Engineer: What surface does this nanobody cover on its target, a pentatricopeptide repeat-containing protein from Sesamum? Here are the sequences.

Target: MSSPKNLNTAAARILHLLATRCETPSHLHQILAQLLIQNLRSDTTVAHRFITACHSLNLLSSAAFPLYINNLTTPHTFVCNTLLKAFSHSSAPQKSPIIYSYMHRNAISVNNYSFPFVLKALADLKLVKEGTNVPLELVA

Starting nanobody: QVQLVESGGGLVQAGGSLRLSCAASGFTSPILAMAWYRQAPGKEREWVAAIIARTGETKYADSVKGRFTISRDNAKNTVYLQMNSLKPEDTAVYYCYVLSRRSYWGQGTQVTVSA

Computed backbone of the complex, before any changes:
């Protein structure tokens, strides 16, 4: 009867909400809940739009990073590159080298779109403390 | 166990050259990127140059473009900073940075450029 493509309605609804109804952190968190309930974490179009919304609302570190960069599942290269770009243009550029290391550790393909964002993030790094090696949150 | 050892700093006249080295040892995970930062007295640390280990792609701060060259020796896990046409404003402690499983920082080497 139905094909796998019938699940696109949930993605279309979430993309619509992200485009039209995502103006506050509360709105974003409600959309995040729907994204998780509908199992759309791995949809690359949803991921791109969600990360863009997080960037606009200054929620990259609190919402986008933990959603995608974790020990449970690995995102597609496109999603990682979206995060590398977003963090490299944010107040938390130190997350981009962390994501780059995560990509390598989890055998996520790195391509020519990844390297410029890593380099930009390195250019913007602020040394927190001499001699300190802060473990990645994803290192278990 | 992980060690970063910077060397090659010193006192040099304006217009002179120095070559900094950072020997990286004790890494059990691949080195992914390497960089140099510097900190002048009374100033925040600033980035100077970086290199991606896999591709050799580089990036430079505007203040050093055309004068400094970052490079690495893959076989030795060593990163270099060739500094030419040195100016007094290049005076700083230079720090090596290595990205592997985590970020690692060297202890620094002093570069002093006299007028």
């Amino acid at each position: 009867m139905s094909s796998p493509k019938n699940l696109n309605t949930a993605a279309a609804r979430i993309l619509h909400l992200l485009a039209t109804r995502c103006e506050t952190p509360s709105h974003l968190h409600q959309i995040l809940a729907q994204l998780l309930i509908q199992n759309l974490r791995s949809d690359t179009t949803v991921a791109h739009r969600f990360i863009t919304a997080c960037h606009s609302l200054n929620l990259l570190s609190s919402a986008a990073f933990p959603l995608y960069i974790n020990n449970l599942t690995t995102p597609h290269t496109f999603v990682c590159n979206t995060l590398l770009k977003a963090f490299s243009h944010s107040s938390a550029p130190q997350k981009s080298p962390i994501i780059y290391s995560y990509m390598h550790r989890n055998a996520i393909s790195v391509n020519n779109y990844s390297f410029p964002f890593v380099l930009k993030a390195l250019a913007d790094l602020k040394l927190v403390k001499e001699g300190t090696n802060v473990p990645l949150e994803l290192v278990a | 166990q992980v060690q970063l050892v910077e060397s090659g700093g010193g006192l040099v006249q304006a217009g002179g050259s120095l070559r900094l080295s950072c020997a990286a040892s004790g890494f059990t995970s691949p080195i992914l990127a390497m960089a140099w930062y510097r900190q002048a007295p009374g100033k925040e640390r600033e980035w100077v140059a970086a290199i991606i280990a896999r591709t050799g792609e580089t990036k430079y701060a505007d203040s050093v473009k055309g004068r400094f060259t970052i490079s690495r020796d893959n076989a030795k896990n060593t990163v270099y900073l060739q500094m030419n046409s040195l100016k007094p404003e290049d005076t700083a402690v230079y720090y090596c940075y290595v990205l592997s499983r985590r970020s690692y920082w060297g202890q620094g080497t002093q570069v002093t450029v006299s007028a």

Analyst: It covers a largely helical patch, with hydrophobic F115, V118, L119 and L122 beside Y100, S101 and H104. Numbering runs sequentially along each chain, with no antibody scheme. All structures and binding changes here are computed, and none is confirmed by measurement. Each mutant is compared with the template, the best design so far.

Engineer: Binder S103, in CDR3, only grazes target N133. Is the S103R mutant predicted to bind more strongly?

Analyst: No, it appears to bind far more weakly, and has no reliable pose. A long, charged arginine may be hard to fit here, though so faint an original contact explains little.

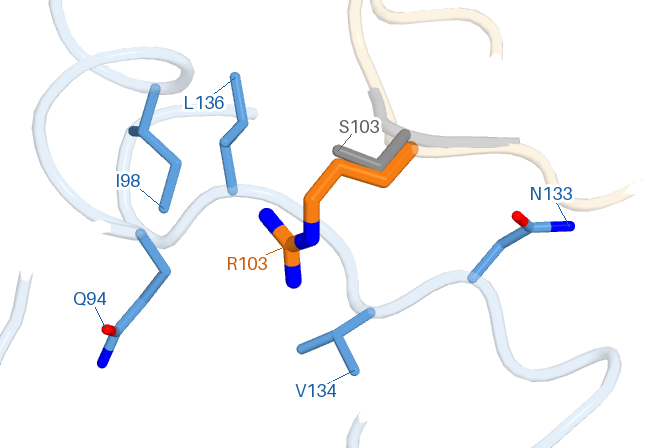
S103R overlaid on the template pose near target N133 and L136, with the old side chain gray, the new one orange and target residues blue. Only one of the repeated predictions is pictured each time, with dashes for its possible hydrogen bonds; the description keeps to bonds found in a majority of the models.

Engineer: Binder L99, also in CDR3, rests against target P97. How does L99Y alter the interaction?

Analyst: The predicted interaction is greatly diminished, with no dependable placement for the mutant. Leucine makes a compact, nonpolar partner for proline, and tyrosine may be too large or too polar.

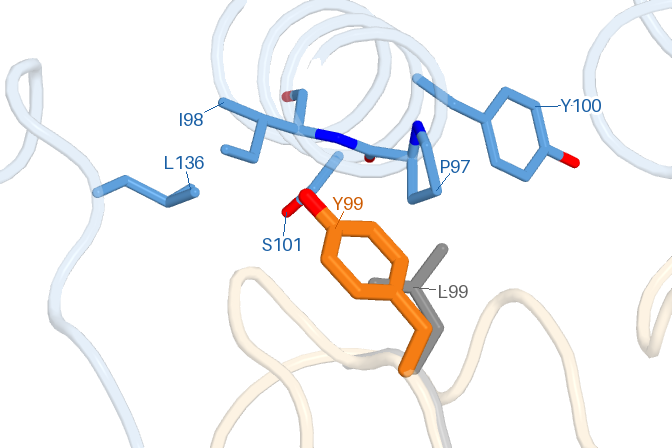
L99Y overlaid on the template pose near target P97, I98 and Y100.

Engineer: Take L32I, S100A, R102K and S103A together. Binder L32, in CDR1, packs against target Y100, S101 and H104, and binder S100 hydrogen-bonds through its backbone to target S101. Binder R102 and S103 just brush target P135 and N133, respectively. Which ranks higher, mutant or template?

Analyst: The template is predicted to bind much more strongly, and the mutant's position is uncertain. Isoleucine branches closer to the backbone than leucine and could spoil the fit, but the four replacements cannot be separated.

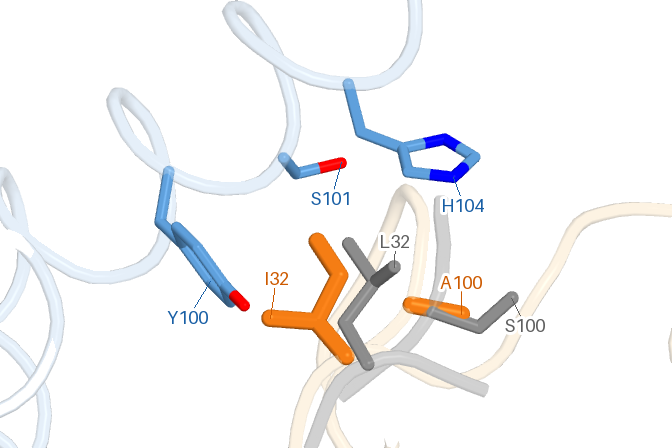
L32I and S100A overlaid on the template pose near target Y100, S101 and H104.

Engineer: Binder T55, in CDR2, lies against target F115. After T55W, is binding more or less avid?

Analyst: Much less avid, the prediction suggests, and no convincing pose emerges. Pairing two aromatic residues can be favorable, but tryptophan's double ring may need more room than this spot offers.

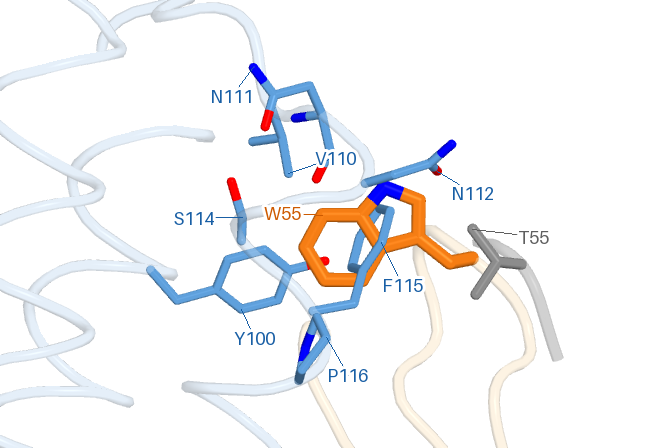
T55W overlaid on the template pose near target V110, N112 and F115.

Engineer: Binder Y104, in CDR3, leans on target N133. What happens to predicted affinity with Y104R?

Analyst: Predicted affinity falls steeply, and the mutant's contacts cannot be trusted. The flat ring may support the loop in a way flexible arginine cannot, but that single contact hardly explains the size of the drop.

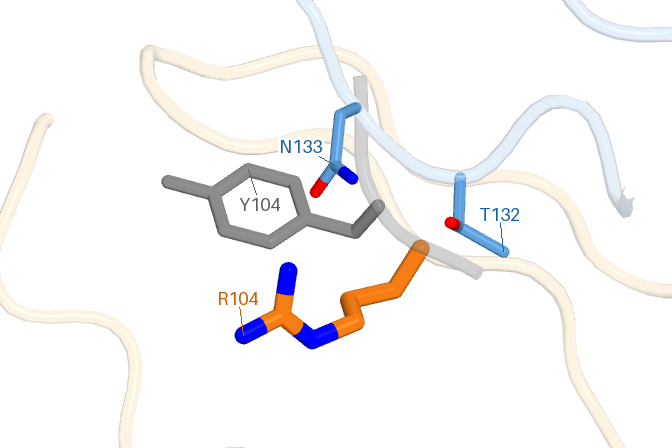
Y104R beside target T132 and N133.

Engineer: Now combine P30I, T58K, R101K and Y104M. Binder P30 packs against target H104, T58 skims target L119, and Y104 meets target N133. Binder R101 makes a backbone hydrogen bond to target S101 and sits near the like-charged target R105. Does recognition improve?

Analyst: No, predicted recognition worsens sharply, without a settled pose. Lysine keeps the positive charge that may repel target R105, and the ring at binder position 104 is lost again. Any of the four could be responsible.

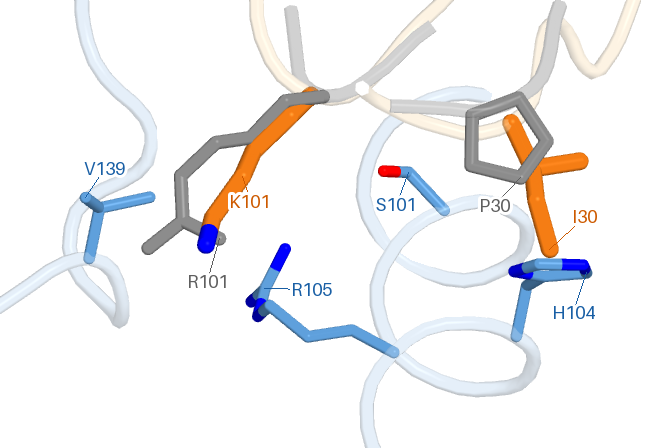
R101K and P30I overlaid on the template pose near target S101, H104 and R105.

Engineer: Consider L32Q, I52W, T55V and R101E. Binder I52, in CDR2, nestles against target F115, V118 and L119. Binder L32 covers target Y100, S101 and H104, T55 touches target F115, and R101 bonds to target S101 near R105. Is this mutant predicted to bind more strongly?

Analyst: No, it appears far weaker and cannot be placed with confidence. Glutamate could complement target R105, but a polar residue at binder 32 and a bulky one at 52 may disrupt two well-packed sites. Their separate effects are unknown.

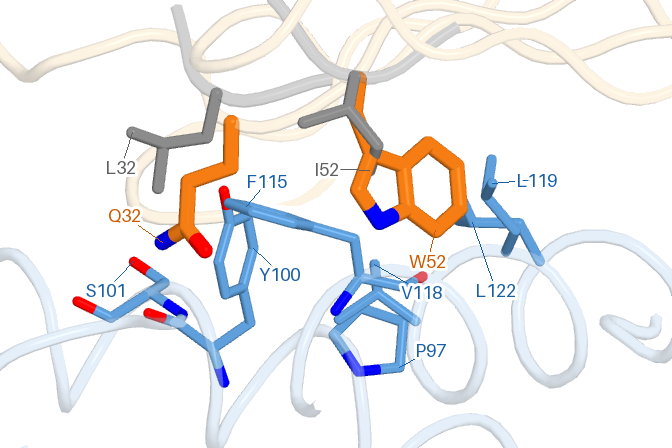
I52W and L32Q overlaid on the template pose near target Y100, F115, V118 and L119.

Engineer: What about S29G, P30R, R54K and T55S? Binder S29 has no lasting contact, P30 rests on target H104, R54 grazes target V110 and F115, and T55 packs against target F115. How does the interaction change?

Analyst: The predicted interaction is enhanced, so this mutant becomes the template. Binder K54 now packs against target V110 and S55 keeps target F115, while G29 has no steady partner and R30 only brushes target H104. Binder R101 loses its bond to target S101, and binder W105 its contact with target L127. Slimmer side chains may let CDR2 sit better, but the contacts do not clearly explain the gain.

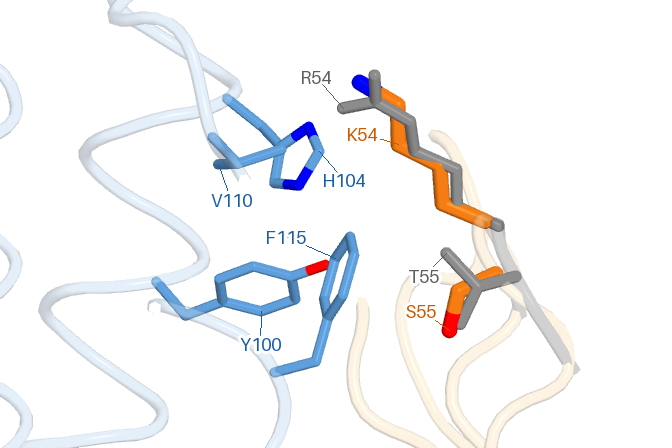
R54K and T55S near target H104, V110 and F115.

Engineer: On that template, take K54R, Y97N and L99R. Binder K54 touches target V110, Y97 packs against target L122 and L125, and L99 meets target P97. Which is stronger, mutant or template?

Analyst: The template, by a wide predicted margin, and the mutant has no trustworthy pose. Asparagine and arginine put polar groups against nonpolar target residues, which plausibly costs packing, though no replacement is isolated.

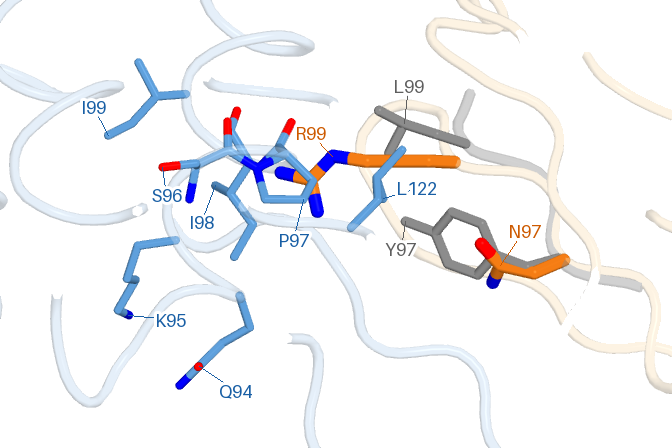
L99R and Y97N overlaid on the template pose near target P97, I98 and L122.

Engineer: Next come K54A, E57I and S100N. Binder K54 contacts target V110, E57 in CDR2 lies on target L119, and the S100 backbone bonds to target S101. More or less avid?

Analyst: Far less avid in the model, with the pose unresolved. Alanine probably cannot reach target V110. Isoleucine might seem a natural partner for target L119, but its own effect is hidden among the three changes.

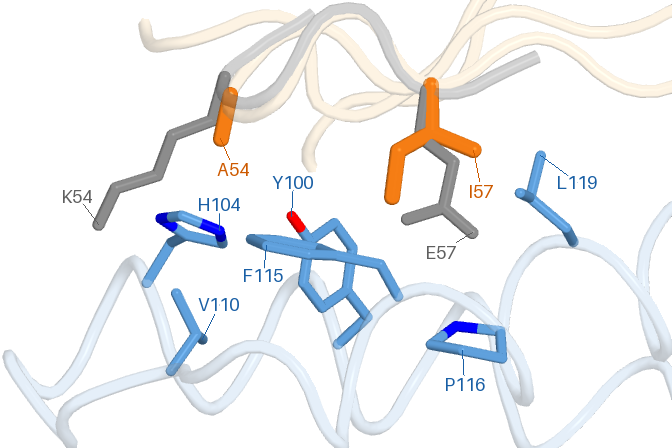
E57I and K54A overlaid on the template pose near target V110, F115 and L119.

Engineer: With L32A alone, the binder residue replaced is the one against target Y100, S101 and H104. How does predicted affinity respond?

Analyst: It drops heavily, and no reliable pose remains. A lone methyl group probably leaves empty the space that leucine fills, which suggests that this leucine is an anchor.

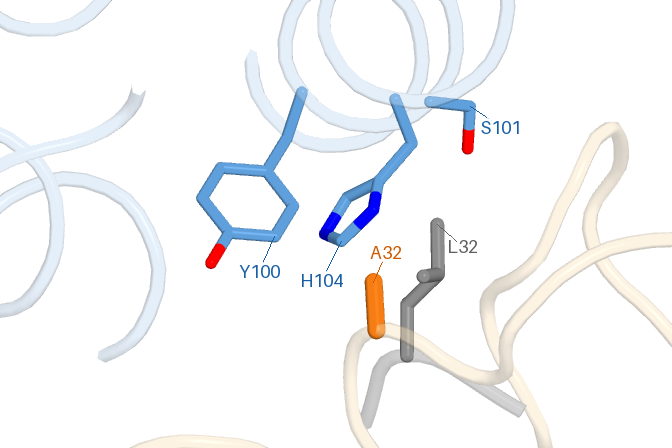
L32A beside target Y100, S101 and H104.

Engineer: Binder E57 packs against target L119. Does E57Y confer improved recognition?

Analyst: Yes, predicted recognition improves, and the template now includes Y57. The tyrosine packs against target F115 instead. Binder R101 regains its backbone bond to target S101, and framework residues Y37 and W105 both contact target L127. An aromatic ring likely suits this hydrophobic patch better than a carboxylate does.

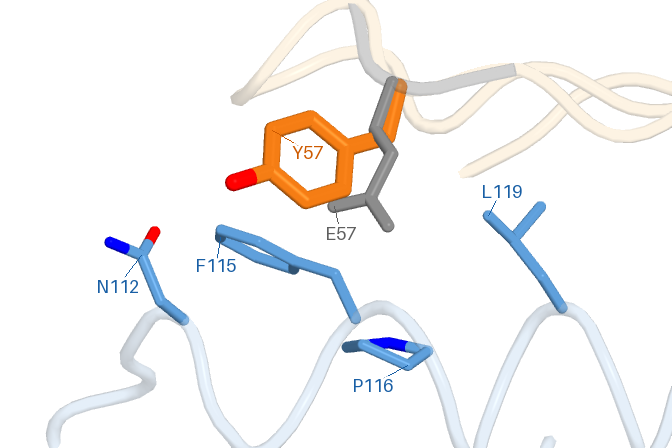
E57Y near target N112, F115 and L119.

Engineer: Try L32F, T58Q and S100A. Binder L32 sits against target Y100, S101 and H104, T58 scarcely reaches target L119, and S100 has its backbone bond to target S101. Is stronger binding predicted?

Analyst: No, binding appears much weaker, and the placement is unreliable. Every mutant so far that changes binder L32 fares badly, hinting at a need for leucine's shape, though only alanine is tested alone.

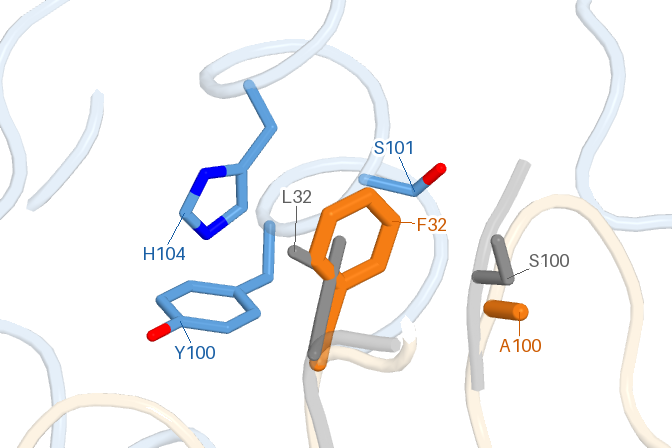
L32F and S100A beside target Y100, S101 and H104.

Engineer: Then there are S55H, Y97F and R101F. Binder S55 touches target F115, Y97 packs against target L122, and R101 bonds through its backbone to target S101. How do they alter the interaction?

Analyst: The modelled interaction is enhanced, and all three enter the template. The pose shifts, with binder H55 and F97 keeping their partners. Binder F101 packs against target R105 and forms a backbone-to-backbone hydrogen bond with target A140. Binder Y57 gains a hydrogen bond to target N112, and binder S103 gains bonds to the backbone of target L138, while binder K54 leaves target V110. Placing a neutral ring beside target R105 plausibly relieves charge repulsion, but the gain belongs to the three together.

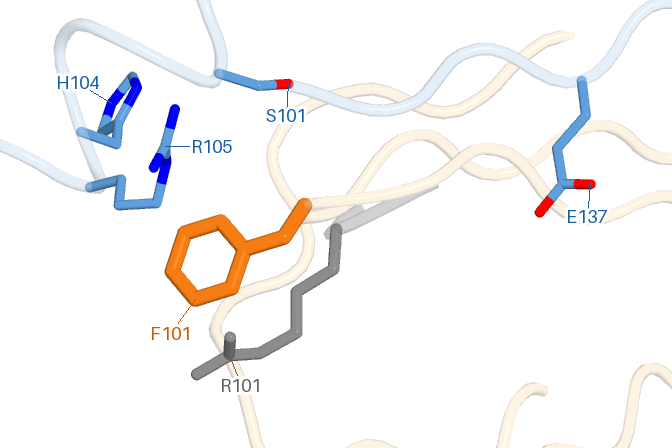
R101F near target S101, H104, R105 and E137.

Engineer: Rank Y57V, S100D and R102N against that template. Binder Y57 engages target N112 and F115, S100 bonds to target S101, and R102 now forms a salt bridge with target E137.

Analyst: The template is predicted to bind more strongly and is kept. Binder V57 packs against target F115 and L119 but lacks the bond to N112. Binder D100 preserves the backbone bond, while N102 has no steady contact. Binder Y37 also loses target L127, and S103 its backbone pairing with target L138. The missing polar links probably contribute.

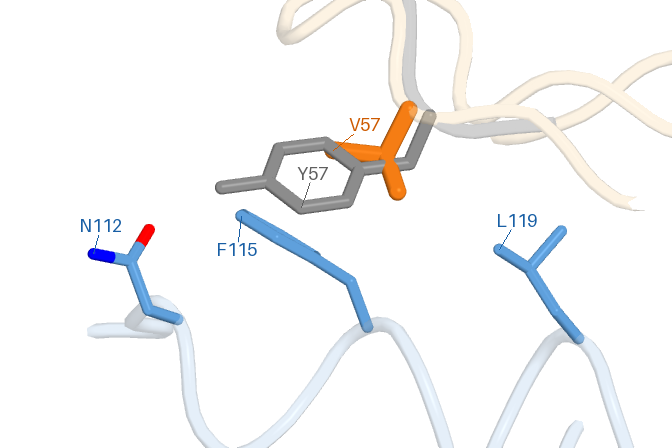
Y57V near target N112, F115 and L119.

Engineer: And R102N by itself, at the binder residue that pairs with target E137? More or less avid?

Analyst: Less avid, the prediction indicates, so R102 stays. Binder N102 merely grazes target L136, S103 loses its hydrogen bonds to target L138, and K59 loses its packing against target K120. Short, neutral asparagine cannot make the salt bridge, which may also hold the neighboring backbone in place.

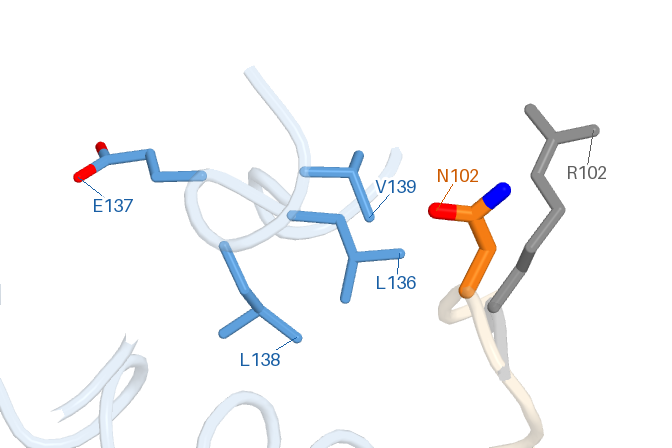
R102N near target L136, E137 and L138.

Engineer: Which design is best overall?

Analyst: The one carrying S29G, P30R, R54K, T55H, E57Y, Y97F and R101F. It has a confidently modelled interface and is predicted to bind far better than the start.

Final nanobody: QVQLVESGGGLVQAGGSLRLSCAASGFTGRILAMAWYRQAPGKEREWVAAIIAKHGYTKYADSVKGRFTISRDNAKNTVYLQMNSLKPEDTAVYYCFVLSFRSYWGQGTQVTVSA

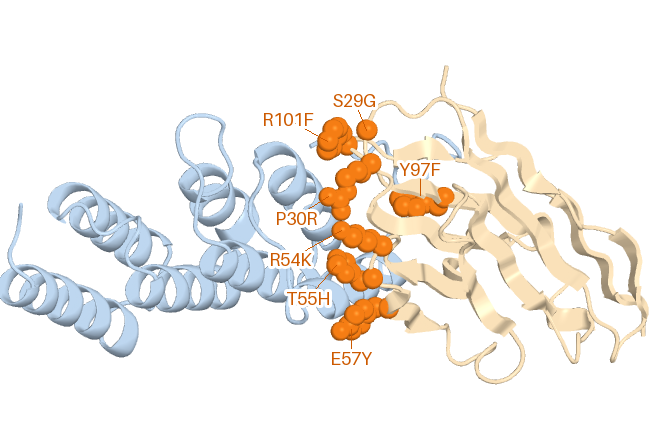
The whole final complex, with the target pale blue, the binder pale orange and side chains that differ from the start as orange spheres.

Engineer: So what does this target want from a binder?

Analyst: The predictions favor nonpolar packing edged by polar links. Binder L32 fits against target Y100, S101 and H104, and binder L99 against target P97. Binder I52, H55 and Y57 gather around target F115, with the tyrosine also bonding to target N112. Aromatic binder residues Y37, W47 and F97 cover target L122.

In CDR3, they favor a positive arginine at 102 for target E137, a small serine at 103 beside target L138, and tyrosine at 104. Phenylalanine at 101 appears to suit target R105, although it is never tested alone. They argue against shrinking binder L32, putting tyrosine at 99, tryptophan at 55 or arginine at 103 or 104, and giving up the salt bridge at 102.